# Antibody Fv design against arsenate reductase

The target was arsenate reductase from Pseudomonadota.

Target sequence (residues cited without a prefix): MYILYGIKNCDSVKKARSWLDKHALAYQFHDFRVDGLDRELVQTFMIKGDWEVLLNKRSTSWRQLDDTQKTDLNAEKAAALLLANPTLVKRPVLDAGENFFIGFNAETYQTLL

Starting Fv (heavy chain H: and light chain L:, each numbered sequentially): VH: QVQLVESGGGVVQPGRSLRLSCAASGFTISGYNMHWVRQAPGKGLEWVALIVYILNFKYYADSVKGRFTISRDNSKNTVYLQVNTLRAEDTALYYCARSEKPSRGKIKFQLEYWGQGTLVTVSS VL: QSVLTQPPSVSAAPGQMVTISCSGSSSNIGSRRVSWYQHLPGTAPKLLIYDNKKRPSGIPDRFSGSKSGTSVTLGITGLQTGDEADYYCGTTELFRLSAVFGGGTKLTVL

Predicted structure:
């Protein structure tokens, strides 16, 4: 059972759900705005993923951060930013157990088959 | 070449404490997941604790949670296991082991390198 | 009790082949990569097989791994007296970030 994380109305999340459904891969959907993004989940993302990839620097939320929040980034700062601003998480995140994919890419998702 | 050498075991009474050490050579521990695994007499391997490569996140087996504490000192390239409130069932040979951090979205928790172990005997 | 079930012992003569099974469930072996460890008396455990069937450098090809459904199998051909050891399957509980081992199988080479 996979877990797909994101925000329900996000285009990339919709693409990922369509791809998983088309290939009959079972998953639970976790919506950050409904189901939350707590410290334990951020910790899991930090452990399994690459925090430099997790941070969505193309988001409006990123652009709205002040310069002190963006300088001298490290894992500790990144975890704090993600916890405070769920829209900074690059969407979707797919936890496929032994694979952990950040963002939707049909080529990388193909390795699940 | 990668080596892990455990020390600090011994014979102790129930309720007492020990600090186990795992000295690493041939690599720097700060970039790796470090584990403790134990084997009680006549029993199989039991995973005990993990200190993760990032932010020193720590995880414990339910059997030791609240009593054992894993830590690392990167300047000494050494992992520790503080074993408190020891019980007879904690008697075991304690191994240190290494696994790699995730790479390219792939999780790697296989224990690639192990030490020789240090014996803890809890006896009245 | 381990959630991964192995026979407590197996035996065979030098030069023969033996298999060691490890049975689990859909939530562990069925969905996770499995490793095998060799534990020779008086030594450190050693990784034999990872990712169900891959051998680390230095492990001879007479050691093999396979996976079918919720079970994995370690195969050892051309048995040598030095193969006499305990063998453990292992997997990860990824949502709890912990490792799980089978109960172990003692291989005797007669």

All structures and binding outcomes here were computed predictions, and none was measured experimentally.

## L:L97G

Swapped into the starting design, L:L97G severely impaired predicted binding. The CDR-L3 leucine had rested against I47 on a target helix, and the mutant could not be placed reliably. Glycine probably cost a hydrophobic contact and may also have loosened the loop. Leucine was kept.

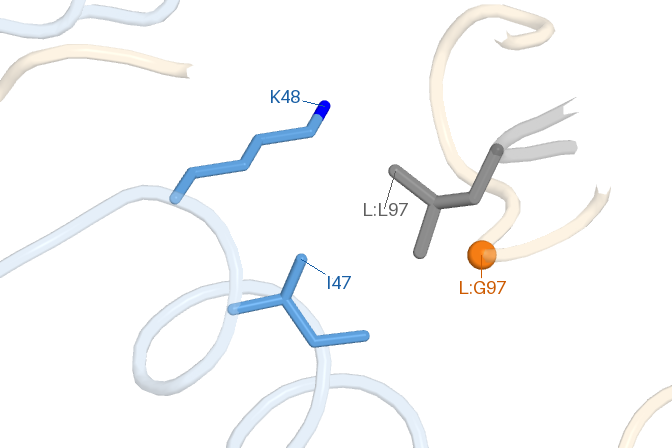
L:L97G near target I47 and K48, with the old side chain in gray, the new residue in orange and target residues in blue. Throughout, dashed lines are the polar contacts of just the one model drawn; some don't hold up in repeat predictions, and the text doesn't count them.

## H:R104K

On a quick pass, H:R104K seemed to help predicted binding, and it was carried forward. Neither arginine nor lysine at this CDR-H3 position touched the target consistently, so the contacts did not explain the gain.

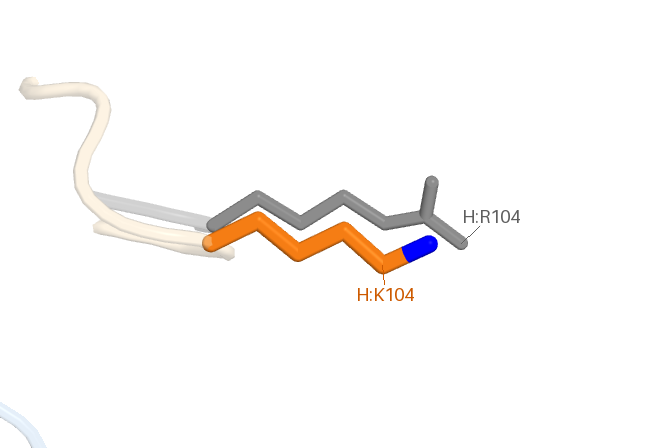
H:R104K, with no target residue near enough to be drawn.

## H:Y53H and H:K106G

Carrying H:Y53H and H:K106G, the binder formed a far weaker predicted interaction than the best design so far. In CDR-H2, H:Y53 had lain against I47 and hydrogen-bonded to the backbone of M46, I47 and G49, whereas H:K106 in CDR-H3 had only grazed E98 and N99. No dependable binding mode emerged. The tyrosine looked the likelier loss, though the pair could not establish that. Both substitutions were dropped.

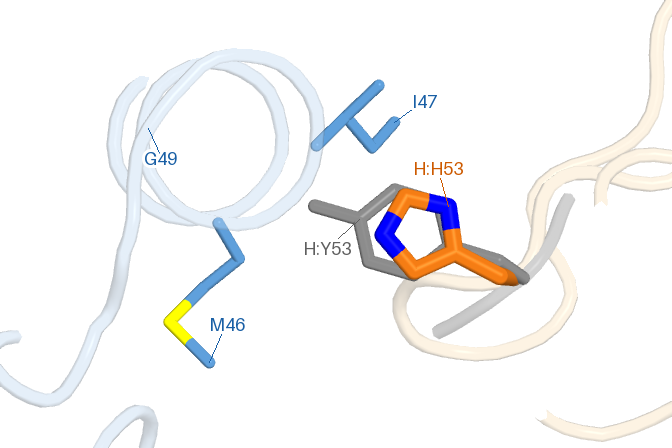
H:Y53H overlaid on the earlier design's pose, with target M46, I47 and G49.

## H:Y53T

Introduced alone into the best design so far, H:Y53T sharply reduced predicted binding and was discarded. Again the binder's placement was uncertain. Threonine has a hydroxyl and histidine a ring, but presumably neither could match tyrosine's reach to the target backbone while covering I47.

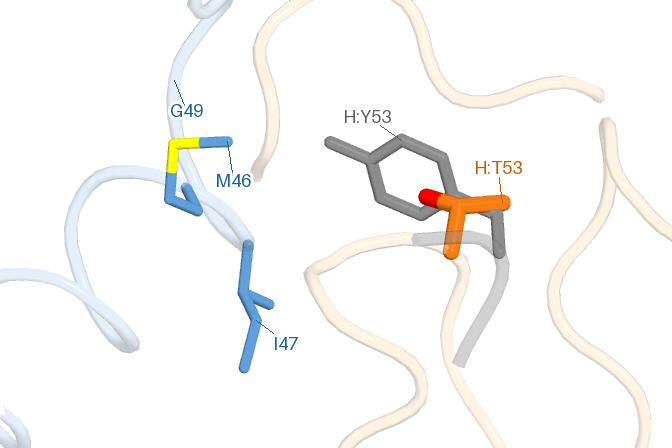
H:Y53T superimposed on the earlier design's pose, with target M46, I47 and G49.

## L:S31L

At first look, L:S31L seemed neutral for predicted binding. The CDR-L1 serine had brushed E98, and leucine added only a glancing contact with M1, apparently burying too little surface to matter. Serine stayed.

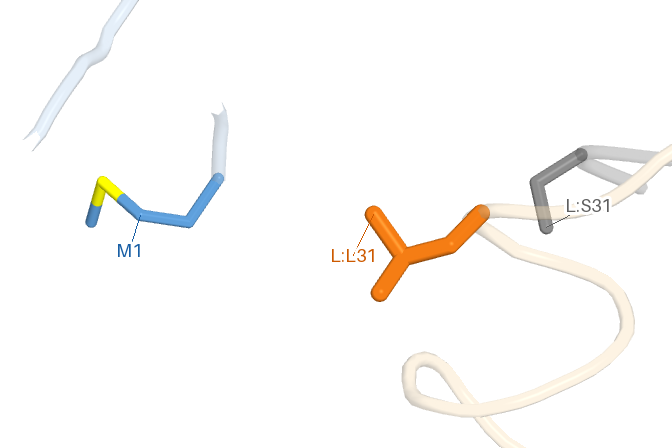
L:S31L beside target M1.

## H:L55F

With H:L55F, the modelled interaction was much weaker than that of the best design so far. The CDR-H2 leucine had sat against the helical residues A75 and E76, and phenylalanine reached A79 as well. Elsewhere, H:Y59 lost its hydrogen bond to Q43 and the H:G105 backbone gained one to N99. The larger, rigid ring may have fitted the helix poorly and shifted the binder, despite touching more of the target. Leucine was retained.

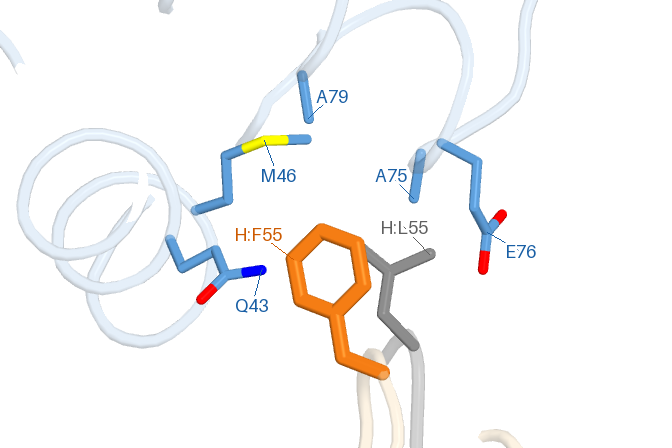
H:L55F among target Q43, M46, A75, E76 and A79.

## H:F57Y

Swapped into the best design so far, H:F57Y boosted predicted binding and was adopted. Both rings at this CDR-H2 position leaned on Q43 and I47. No new hydrogen bond appeared to account for the gain, although a hydroxyl may have suited the polar surroundings of Q43.

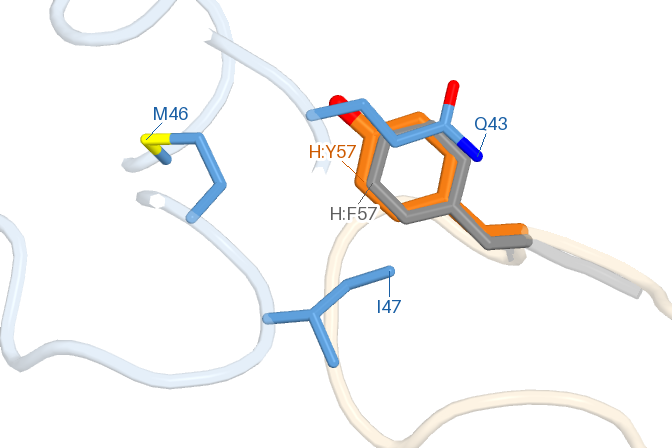
H:F57Y with target Q43, M46 and I47.

## L:R33S and L:F95R

A quick assessment of L:R33S with L:F95R suggested better predicted binding, and both were carried forward. In CDR-L1, serine gave up arginine's packing and salt bridge with E98, but kept the backbone hydrogen bond and added one from its side chain. H:K106 now formed a salt bridge with E98, perhaps because the smaller residue left room. In CDR-L3, L:F95 had lain against target D95, while its replacement found no lasting partner. Neither substitution could be credited alone.

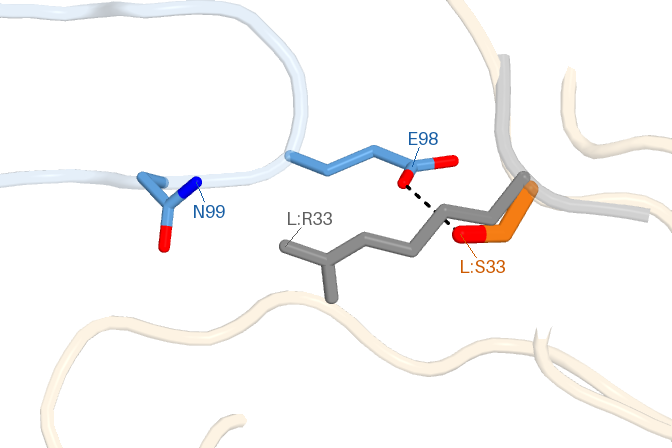
L:R33S next to target E98 and N99.

## H:I107F and L:R32Y

Carrying H:I107F and L:R32Y, the binder had a stronger predicted interaction than the best design so far, which it replaced. In CDR-H3, phenylalanine preserved the backbone-to-backbone hydrogen bond with E98 and packed against I47 and K48, where isoleucine had met K48 and E98. In CDR-L1, arginine had only skimmed E98, whereas tyrosine covered G97 and E98 and hydrogen-bonded to K48.

H:K108 also settled against E98 and took over the salt bridge from H:K106, which now hydrogen-bonded to N99. The two rings plausibly filled space between the target's helix and loop, but their separate contributions were unresolved.

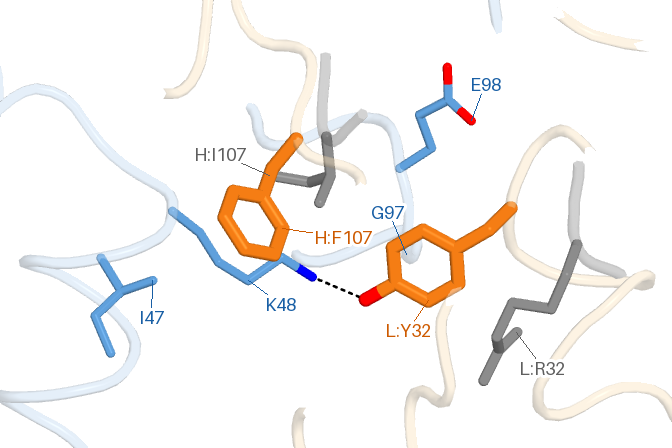
H:I107F and L:R32Y with target I47, K48, G97 and E98.

## H:Y57N and L:D51E

Placed in the best design so far, H:Y57N and L:D51E impaired predicted binding and were not kept. Asparagine still touched Q43 and I47 and hydrogen-bonded to Q43, but H:Y59 lost its own bond there. H:L55 replaced H:I54 against M46 and reached A79, while L:R95 met I3. In CDR-L2, the aspartate had been close to the similarly charged E98, and glutamate made no steady contact. Losing the aromatic surface may have outweighed any relief from repulsion.

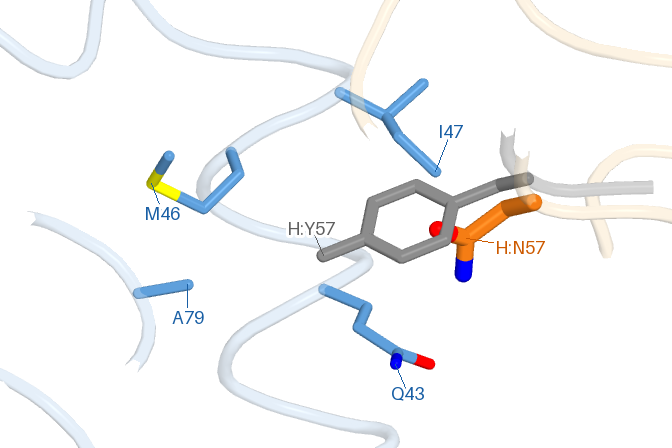
H:Y57N near target Q43, M46, I47 and A79.

## H:L55N and H:F107Y

On a quick pass, H:L55N with H:F107Y seemed to hurt predicted binding, and both were set aside. Asparagine stayed against A75 and E76 and hydrogen-bonded to their backbone, while H:Y107 reproduced the phenylalanine's contacts. H:K104 met D50, L:R95 met I3, and H:G105 gained a backbone hydrogen bond with K48. However, H:Y53 lost its hold on M46 and I47. That loss, or the cost of burying extra polar groups, may have exceeded the gains.

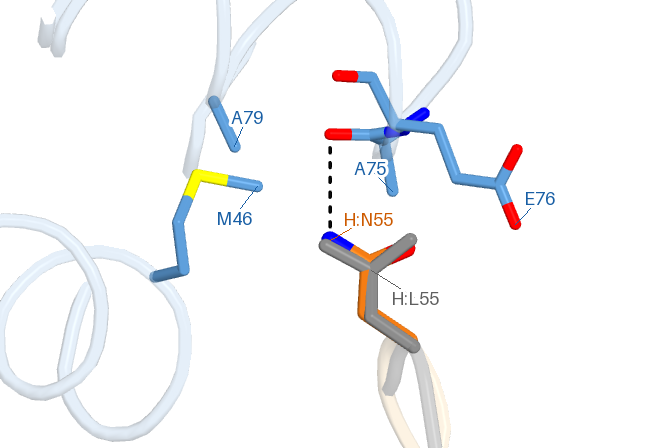
H:L55N with target M46, A75, E76 and A79.

## L:Y32Q and L:S33R

With L:Y32Q and L:S33R, the computed interaction was far weaker than that of the best design so far, and the mutant was dropped. Glutamine touched G97 but lost the tyrosine's contacts with K48 and E98. The restored arginine lay against E98 without serine's hydrogen bonds. H:Y53 again let go of M46 and I47, suggesting a disturbance well beyond CDR-L1. New links from L:N52 and L:K67 to E98, and from L:L94 to I3, evidently did not compensate.

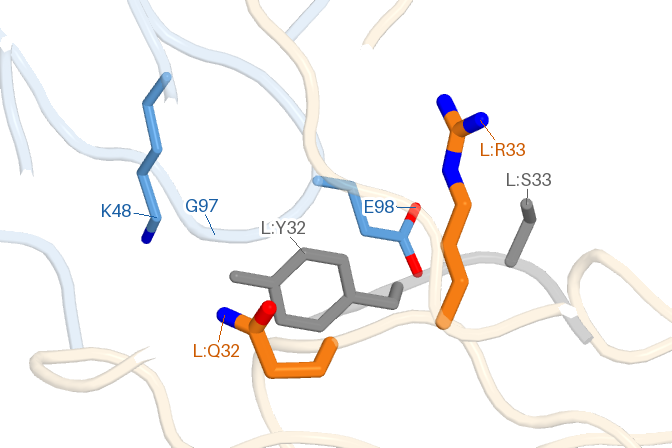
L:Y32Q and L:S33R beside target K48, G97 and E98.

## L:S33Y and L:D51Y

Swapped into the best design so far, L:S33Y and L:D51Y greatly weakened predicted binding, so neither was kept. L:Y33 retained the backbone hydrogen bond to E98 but traded serine's side-chain bond for packing. L:Y51 removed a negative charge near E98 without engaging the target. H:K108 lost its packing and salt bridge with E98, and H:F107 left I47. Added bulk around E98 may have displaced CDR-H3.

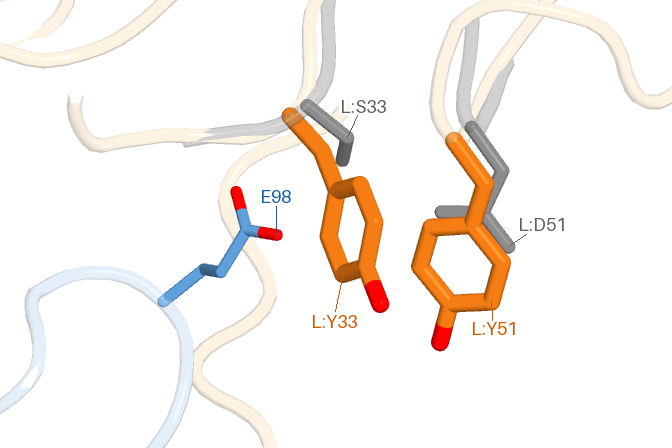
L:S33Y and L:D51Y with target E98.

## H:Y59F and L:S31A

At first look, H:Y59F with L:S31A seemed to leave predicted binding about the same. In CDR-H2, phenylalanine remained against I47 but lacked the hydroxyl that had bonded to Q43. In CDR-L1, alanine preserved the backbone-to-backbone hydrogen bond that serine by then made with E98. Both hydroxyls appeared dispensable, unless opposing effects cancelled. Neither substitution was adopted.

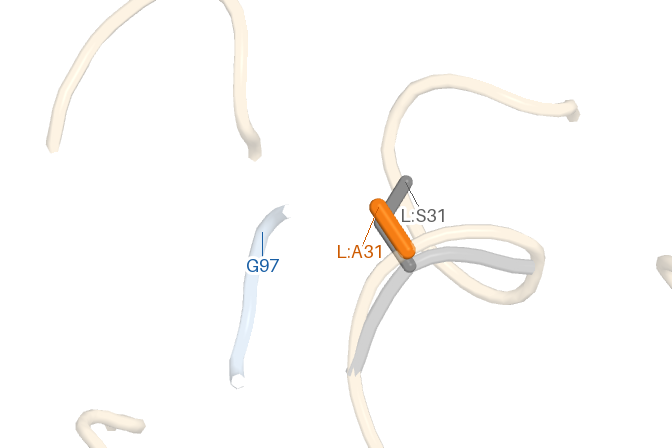
L:S31A near target G97.

## The final design and what the target favored

The best design overall combined H:F57Y, H:R104K, H:I107F, L:R32Y, L:R33S and L:F95R. It was predicted to bind far better than the start, with a confidently modelled interface.

Final sequence: VH: QVQLVESGGGVVQPGRSLRLSCAASGFTISGYNMHWVRQAPGKGLEWVALIVYILNYKYYADSVKGRFTISRDNSKNTVYLQVNTLRAEDTALYYCARSEKPSKGKFKFQLEYWGQGTLVTVSS VL: QSVLTQPPSVSAAPGQMVTISCSGSSSNIGSYSVSWYQHLPGTAPKLLIYDNKKRPSGIPDRFSGSKSGTSVTLGITGLQTGDEADYYCGTTELRRLSAVFGGGTKLTVL

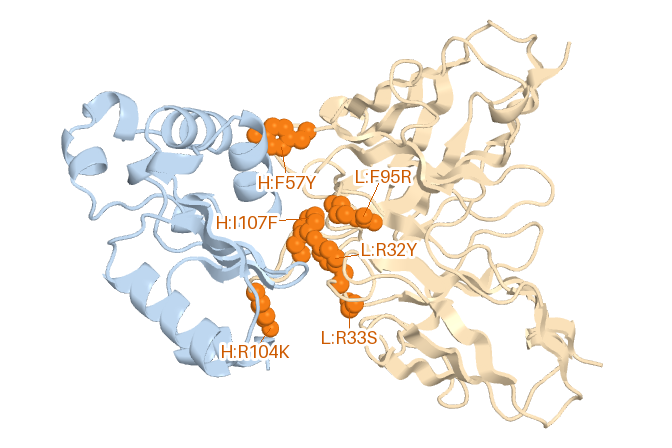
The whole final complex, with the target in pale blue, the binder in pale orange and side chains that differ from the start as orange spheres.

The predictions favored a hydrophobic, largely aromatic enclosure around target I47, formed by H:V52, H:Y53, H:I54, H:Y57, H:Y59, H:F107 and L:L97. Single substitutions supported tyrosine at H:53, which reached the target backbone, tyrosine over phenylalanine at H:57, leucine at L:97, and a medium-sized aliphatic leucine at H:55 against A75 and E76. Lysine was preferred to arginine at H:104 for no evident reason.

Along G97 to F100, the predictions favored backbone hydrogen bonds from CDR-H3 and CDR-L1, a tyrosine at L:32 spanning K48 and the loop, a small polar serine at L:33, and a CDR-H3 lysine paired with E98. These preferences were less certain because they rested on paired substitutions and modelled contacts.

The predictions argued against shrinking the side chains around I47, placing a ring at H:55 or crowding E98 from L:33. Extra contacts alone were a poor guide, since several mutants gained them and were still predicted to bind more weakly.